Client: Which surface of this archaeal thioredoxin-like fold protein does the 84-residue minibinder cover?

The target: MTIYLEVITSPNCPHSPRAVRLAQNVLKEMHGVAFQEVSMITSQGMQIAQAYGVNATPAIVLNGRISFVGVPAKKVLQKMLDEELKKETEKNSYFF

The starting binder: GDYFLLENGKIRERVSVSFPPEGFVARMSFPKEKVGDDREAVLAAAEAIVDRRQRISGSRVELYLRLYEEDGFFLVDVYDPDDQ

A model of the two together, with the target as the first chain:
Amino acid sequence: MTIYLEVITSPNCPHSPRAVRLAQNVLKEMHGVAFQEVSMITSQGMQIAQAYGVNATPAIVLNGRISFVGVPAKKVLQKMLDEELKKETEKNSYFF
Amino acid sequence: GDYFLLENGKIRERVSVSFPPEGFVARMSFPKEKVGDDREAVLAAAEAIVDRRQRISGSRVELYLRLYEEDGFFLVDVYDPDDQ
Repeated sequence: MTIYLEVITSPNCPHSPRAVRLAQNVLKEMHGVAFQEVSMITSQGMQIAQAYGVNATPAIVLNGRISFVGVPAKKVLQKMLDEELKKETEKNSYFF
Repeated sequence: GDYFLLENGKIRERVSVSFPPEGFVARMSFPKEKVGDDREAVLAAAEAIVDRRQRISGSRVELYLRLYEEDGFFLVDVYDPDDQ
């Protein structure tokens, strides 16, 4: 069971590296999270950001939905990830 | 680092490149503490992430992946060299 965490970055955003480092640190403490940073520097990265509706960076996208804009506190990010993992577990339970 | 051609959502082959590809799109991070020394698992996970992303964006372009290690992570950089 995997949830998808993305941090949308831009090259002119000084806070984007902080969000990436935060996500990387949280990954060390959790299972079931696939993480990537997605750069808006290329047209493909920009298309991805547009598909999510991202208007400011850094943006935290969780399973295709914007969950936070900016750099959240570590505990806030952990709570968001824990809640998403719980939702995925409950979805699987409904097919019992 | 090692380079791989990804086509139609699947890693097809390990490739040699004369110089690093252009068109950086994304970087994936896999803590070694979680994945151990299992490079095949890392590549499979990277493949799944790209496949999901291409379904969301509608893009079906060929990509290059670079697998390398840094600071306790396996890292996978994604390049679209035609994205100029």

Consultant: It covers the target strand from Ala34 to Ser39, pairing with it backbone to backbone, and the flanking helices that carry target Gln24 and Lys28 on one side and Gln44, Ile48 and Tyr52 on the other. All structures and binding outcomes here are computed, with no measured affinities behind them.

Client: Each candidate alters the best design so far, initially the starting binder. What about Arg27→Lys? This strand arginine shares a backbone hydrogen bond with target Glu37 and packs against it.

Consultant: It is predicted to diminish binding. Lysine keeps the backbone bond but loses the packing, so positive charge alone seems insufficient.

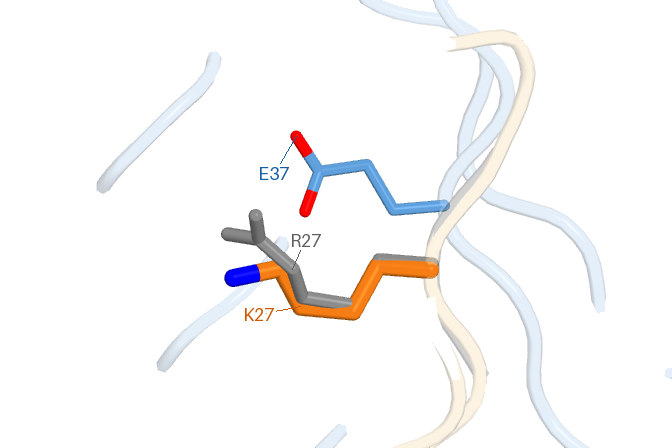
Arg27→Lys beside target Glu37, with the old side chain gray, the new one orange and target residues blue. Throughout, dashed lines are the polar contacts of just the one model drawn; the text goes by what most predictions agree on, which may be fewer bonds.

Client: And Phe73→Ile? The ring rests against target Gln24 and Lys28.

Consultant: That is predicted to be strongly deleterious, with no reliable placement on the target. A shorter, branched side chain probably cannot replace the ring's broad face.

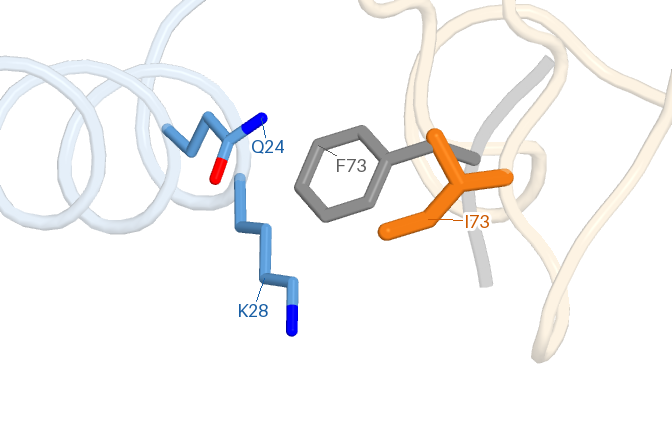
Phe73→Ile laid onto the earlier pose, near target Gln24 and Lys28.

Client: Consider Phe24→Tyr + Lys34→Met + Asp83→Leu. These loop residues meet target Ser39, Lys28 and His31, and Thr42 through Gln44, respectively.

Consultant: The candidate is predicted to bind more weakly. Tyrosine keeps its contact and methionine lies along target Lys28 through His31, but leucine only grazes target Ser43. Hydrogen bonds from binder positions 34, 80 and 83 disappear, as does binder Arg52's salt bridge, which together may explain the decline.

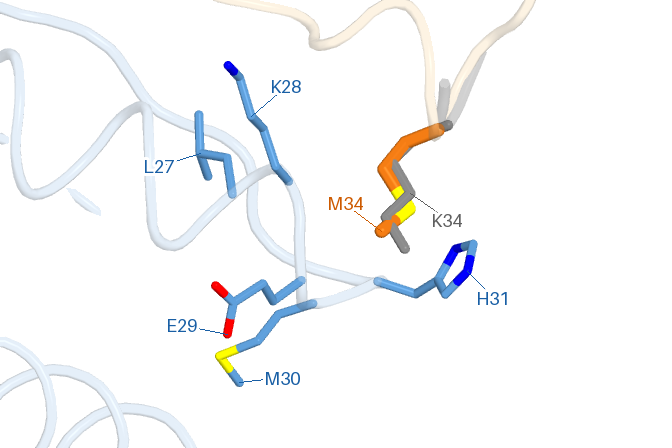
Lys34→Met beside target Leu27 through His31.

Client: What of Arg27→Glu + Phe73→Tyr + Asp83→Leu? The originals contact target Glu37, Gln24 and Lys28, and Thr42 through Gln44, respectively.

Consultant: They are predicted to diminish binding sharply, leaving the binding mode uncertain. Glutamate might repel target Glu37, but no substitution can be singled out.

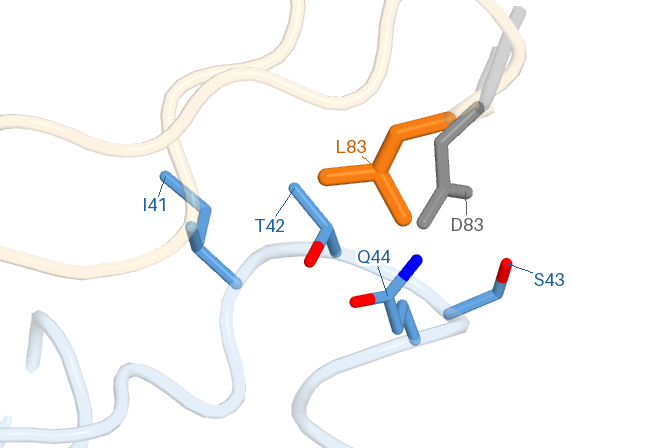
Asp83→Leu laid onto the earlier pose, near target Ile41 through Gln44.

Client: How about Glu33→His + Leu63→Asn + Asp80→Leu? Binder Glu33 brushes target Lys28, while Leu63 brushes target Gln44 and Asp80 hydrogen-bonds to it.

Consultant: The set is predicted to be neutral. Histidine bonds to target Lys28's backbone, asparagine bonds to target Gln44, and leucine packs against target Thr42 and Gln44. Binder Asp83 loses contacts, perhaps cancelling those gains.

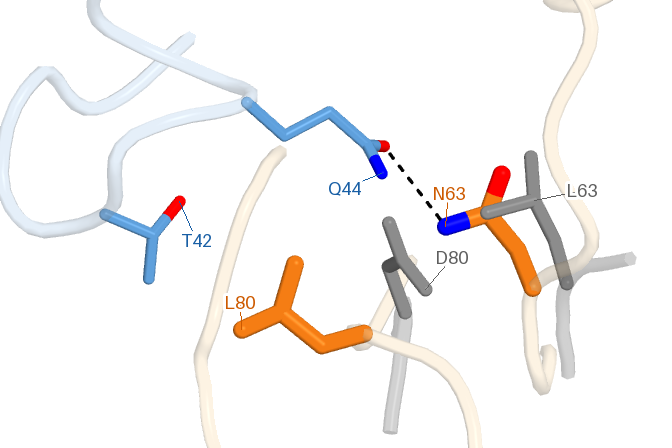
Asp80→Leu and Leu63→Asn beside target Thr42 and Gln44.

Client: And Ser57→Ala? This helix serine only skims target Ile48.

Consultant: It is predicted to boost binding and becomes the best design so far. Alanine packs against target Ile48, as binder Ile56 now does too. Removing a hydroxyl probably suits this nonpolar patch, and alanine also favors helices.

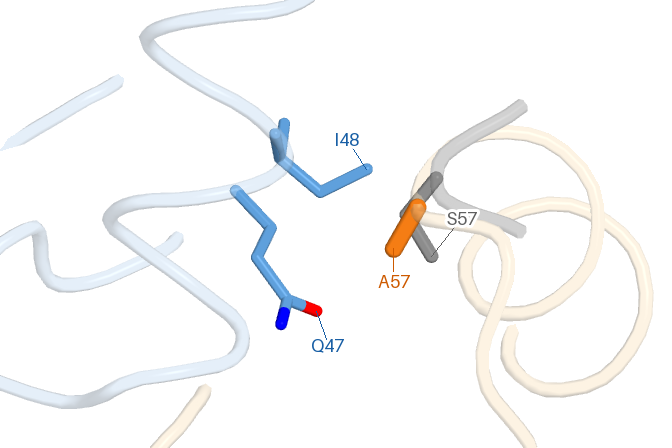
Ser57→Ala beside target Gln47 and Ile48.

Client: Take Val25→Glu + Ala26→Leu + Ser29→Ile, all in the pairing strand. Valine and serine make backbone bonds with target Ser39 and Phe35, serine also bonds to target Gln24, and alanine touches target Val38.

Consultant: This candidate is predicted to bind far more weakly, without a dependable pose. Added charge and bulk may disrupt the strand pairing, and isoleucine lacks serine's hydroxyl.

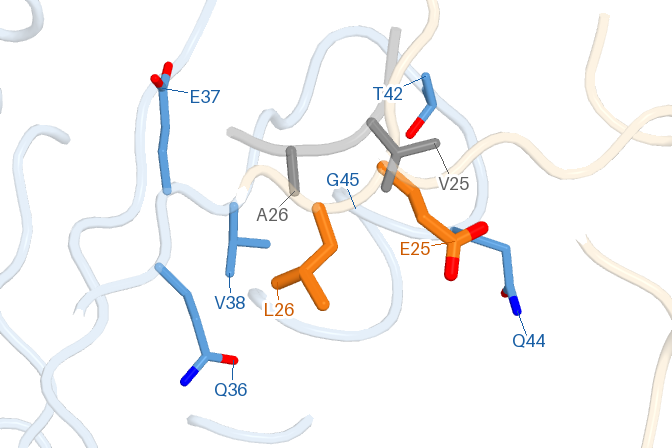
Val25→Glu and Ala26→Leu near target Gln36, Glu37, Val38, Thr42, Gln44 and Gly45.

Client: What about Glu33→Arg? The loop glutamate hardly reaches target Lys28.

Consultant: It is predicted to be deleterious. Arginine bonds to that lysine's backbone, but binder Arg27 and Ile49 lose packing, and the salt bridge with target Glu6 shifts from binder Arg52 to Arg53. That rearrangement may cost more than the new bond provides.

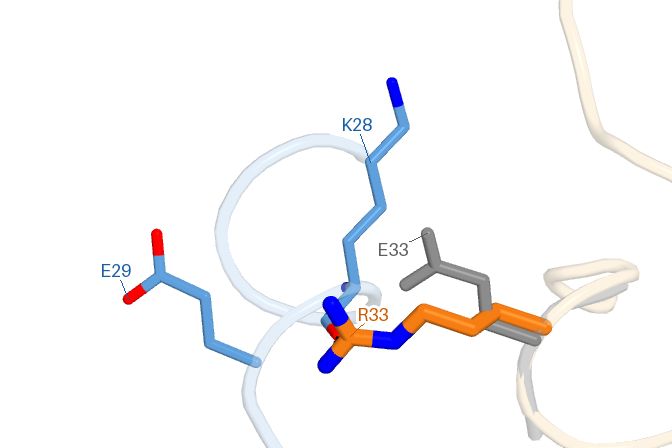
Glu33→Arg beside target Lys28 and Glu29.

Client: And Asp83→His? Near the binder's end, aspartate packs against target Thr42 and Ser43 and hydrogen-bonds to the latter.

Consultant: Binding is predicted to stay about the same. Histidine scarcely touches target Ser43, suggesting that those bonds contribute little, as is common for exposed polar contacts competing with water.

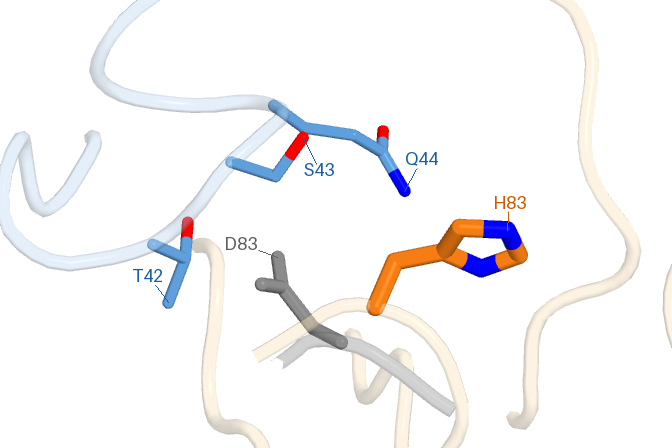
Asp83→His near target Thr42, Ser43 and Gln44.

Client: Consider Asp2→Ala + Ser29→Val + Arg53→Ser. Binder Asp2 has no lasting contact, Ser29 bonds to target Gln24 and Phe35, and Arg53 bonds to target Gln36 and packs against Ile48.

Consultant: The combination is predicted to be severely deleterious, and its placement is uncertain. Losing the hydroxyl at binder position 29 or the packing at 53 could be responsible.

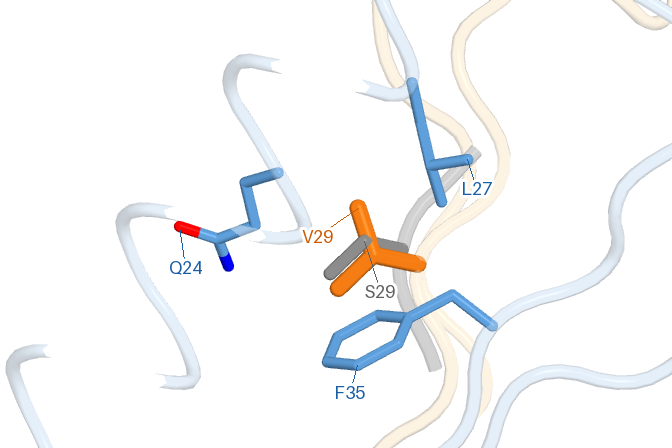
Ser29→Val near target Gln24, Leu27 and Phe35.

Client: What does Phe24→Tyr do alone? The ring lies against target Ser39.

Consultant: It is predicted to diminish binding, although tyrosine keeps that contact and adds a hydrogen bond to target Glu37. The contacts do not explain the decline.

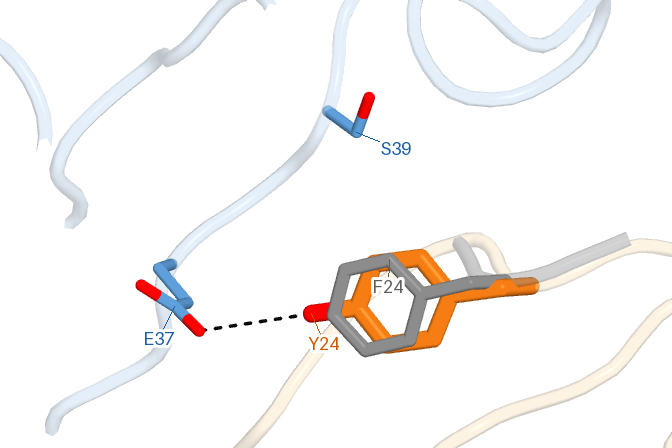
Phe24→Tyr beside target Glu37 and Ser39.

Client: How about Lys34→Arg + Arg52→Ser + Leu63→Tyr? Lysine touches target Lys28, Met30 and His31, arginine packs against target Tyr4 and salt-bridges to Glu6, and leucine brushes target Gln44.

Consultant: The candidate is predicted to bind much more weakly. Binder Arg34 gains hydrogen bonds and Tyr63 packs against target Gln44, but serine loses the salt bridge and hardly reaches target Tyr4. Those losses, with reduced packing elsewhere, plausibly outweigh the gains.

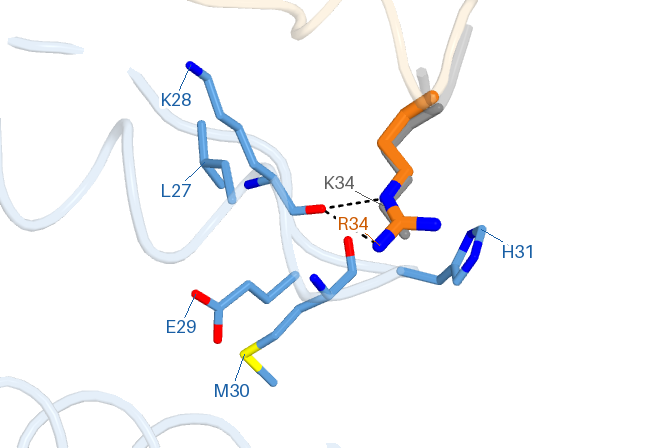
Lys34→Arg beside target Leu27 through His31.

Client: And Met28→Leu + Arg53→Leu + Glu62→Pro? Methionine packs against target Gln36, arginine bonds to it and touches target Ile48, and the loop glutamate has no persistent contact.

Consultant: Together they are predicted to be beneficial, and all three join Ala57 in the best design so far. The leucines keep the packing on target Gln36 and Ile48, though the hydrogen bond goes, and proline stays off the target. A less polar face against Ile48 or a stiffer binder loop might help, but the credit cannot be divided.

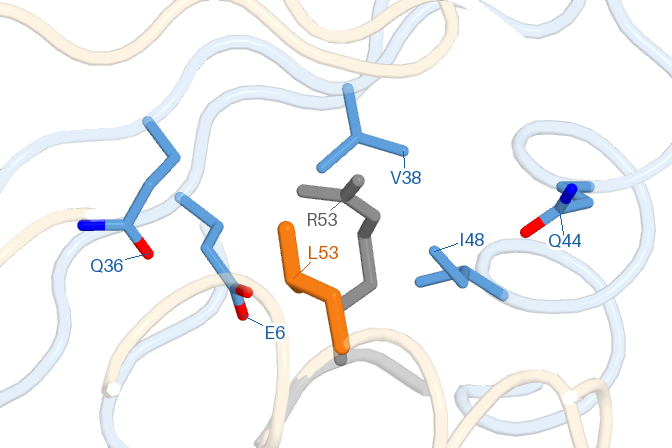
Arg53→Leu near target Glu6, Gln36, Val38, Gln44 and Ile48.

Client: Take Ser29→Asp + Gln54→Glu + Leu63→Ala. Serine bonds to target Gln24 and Phe35, while the other two just graze target Gln44.

Consultant: This is predicted to diminish binding greatly, with no trustworthy pose. Aspartate may fit poorly at the strand pairing, although neither companion substitution can be excluded.

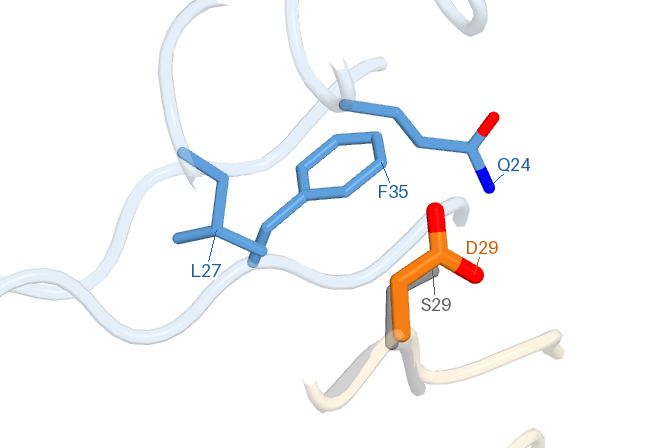
Ser29→Asp laid onto the earlier pose, near target Gln24, Leu27 and Phe35.

Client: What about Pro31→Leu? This strand proline sits against target Leu27 and Lys28.

Consultant: It is predicted to be neutral. Leucine keeps only the Lys28 contact, while binder Lys34 trades packing for a bond to target Leu27's backbone, which may compensate.

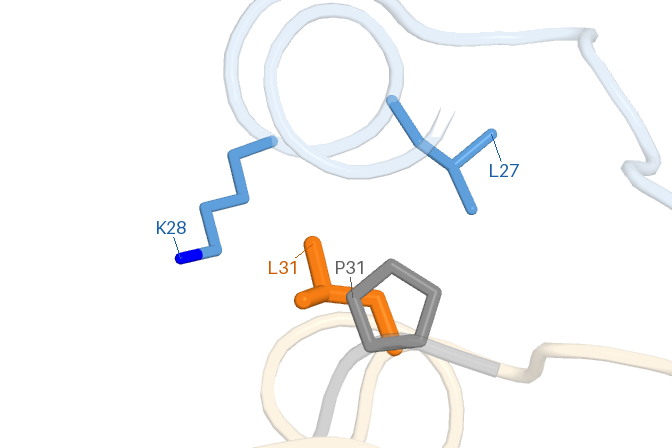
Pro31→Leu beside target Leu27 and Lys28.

Client: And Phe24→Gln + Ile49→Ser + Ala57→Ser? They pack against target Glu37 and Ser39, Gln36, and Ile48, respectively.

Consultant: Weaker binding is predicted. Both serines keep their contacts, but glutamine only skims target Ser39, Ile41 and Thr42. Lost nonpolar surface is a likely cause, consistent with the earlier preference for alanine at binder position 57.

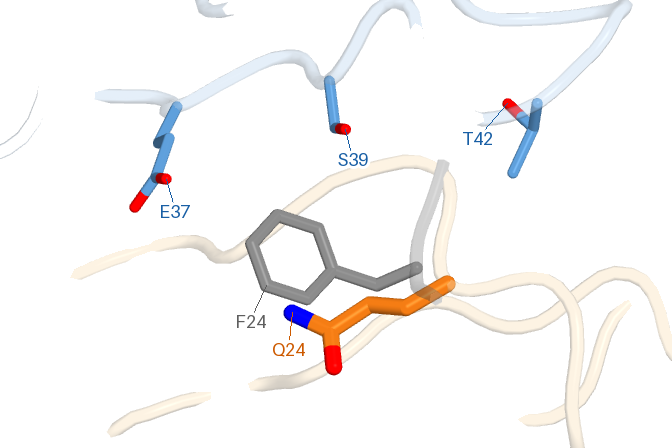
Phe24→Gln near target Glu37, Ser39 and Thr42.

Client: How about Ile49→Val? This helix residue packs against target Gln36.

Consultant: It is predicted to leave binding essentially unchanged. Valine makes the same contact, so the extra carbon appears dispensable.

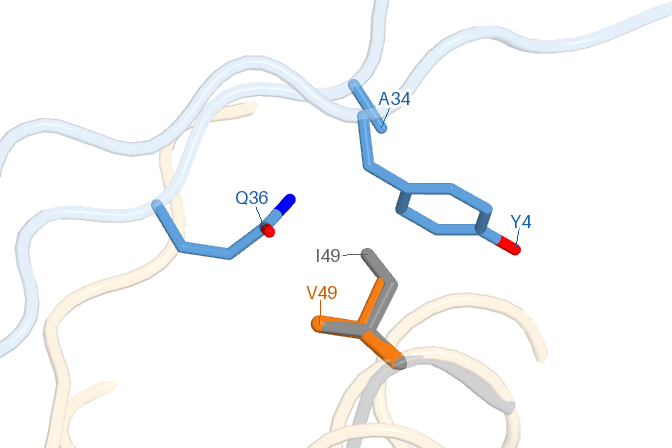
Ile49→Val near target Tyr4, Ala34 and Gln36.

Client: And Phe73→Gln? The ring still lies against target Gln24 and Lys28.

Consultant: That is predicted to be strongly deleterious. Glutamine holds no steady contact, and binder Phe24 and Val25 lose some packing too. As with isoleucine, the missing flat aromatic surface is the likely reason.

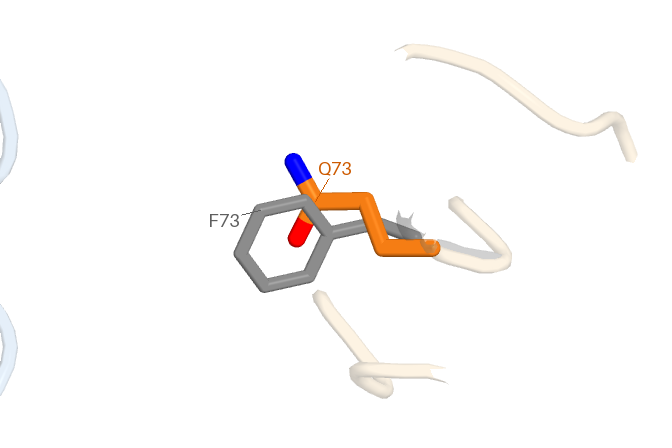
Phe73→Gln with the old binder laid onto the new pose and no target residues drawn.

Client: Which design is best overall?

Consultant: The one carrying Met28→Leu + Arg53→Leu + Ser57→Ala + Glu62→Pro. It is predicted to bind far more tightly than the starting binder, with a confidently modelled interface.

Its sequence: GDYFLLENGKIRERVSVSFPPEGFVARLSFPKEKVGDDREAVLAAAEAIVDRLQRIAGSRVPLYLRLYEEDGFFLVDVYDPDDQ

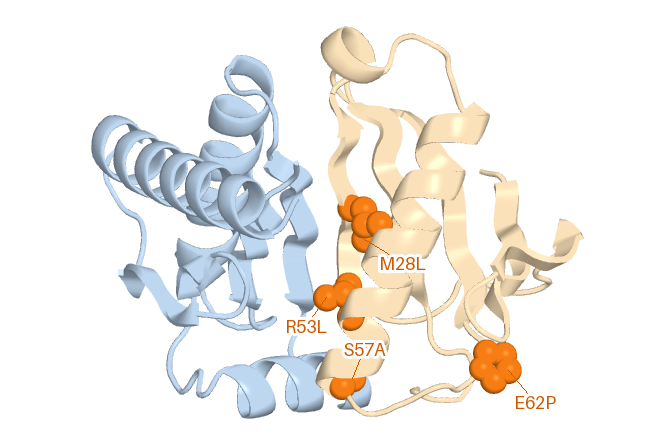
The final complex, with the target pale blue, the binder pale orange and side chains that differ from the start as orange spheres.

Client: What does this target want from a binder?

Consultant: The predictions favor backbone pairing of binder Val25, Arg27 and Ser29 with target Ser39, Glu37 and Phe35, with arginine preferred over lysine at 27. They favor phenylalanine at binder 73 against target Gln24 and Lys28, phenylalanine at 24 against target Ser39, and a nonpolar helix face of Leu53, Ile56 and Ala57 over target Ile48.

Binder Ser29's bond to target Gln24 and Arg52's salt bridge to target Glu6 look worth keeping, though both residues change only alongside others. Binder positions 31, 49 and 83 tolerate leucine, valine and histidine, respectively. The predictions argue against removing the ring at binder 73, placing arginine at 33, making the face over target Ile48 more polar, or assuming that an extra hydrogen bond means a better design.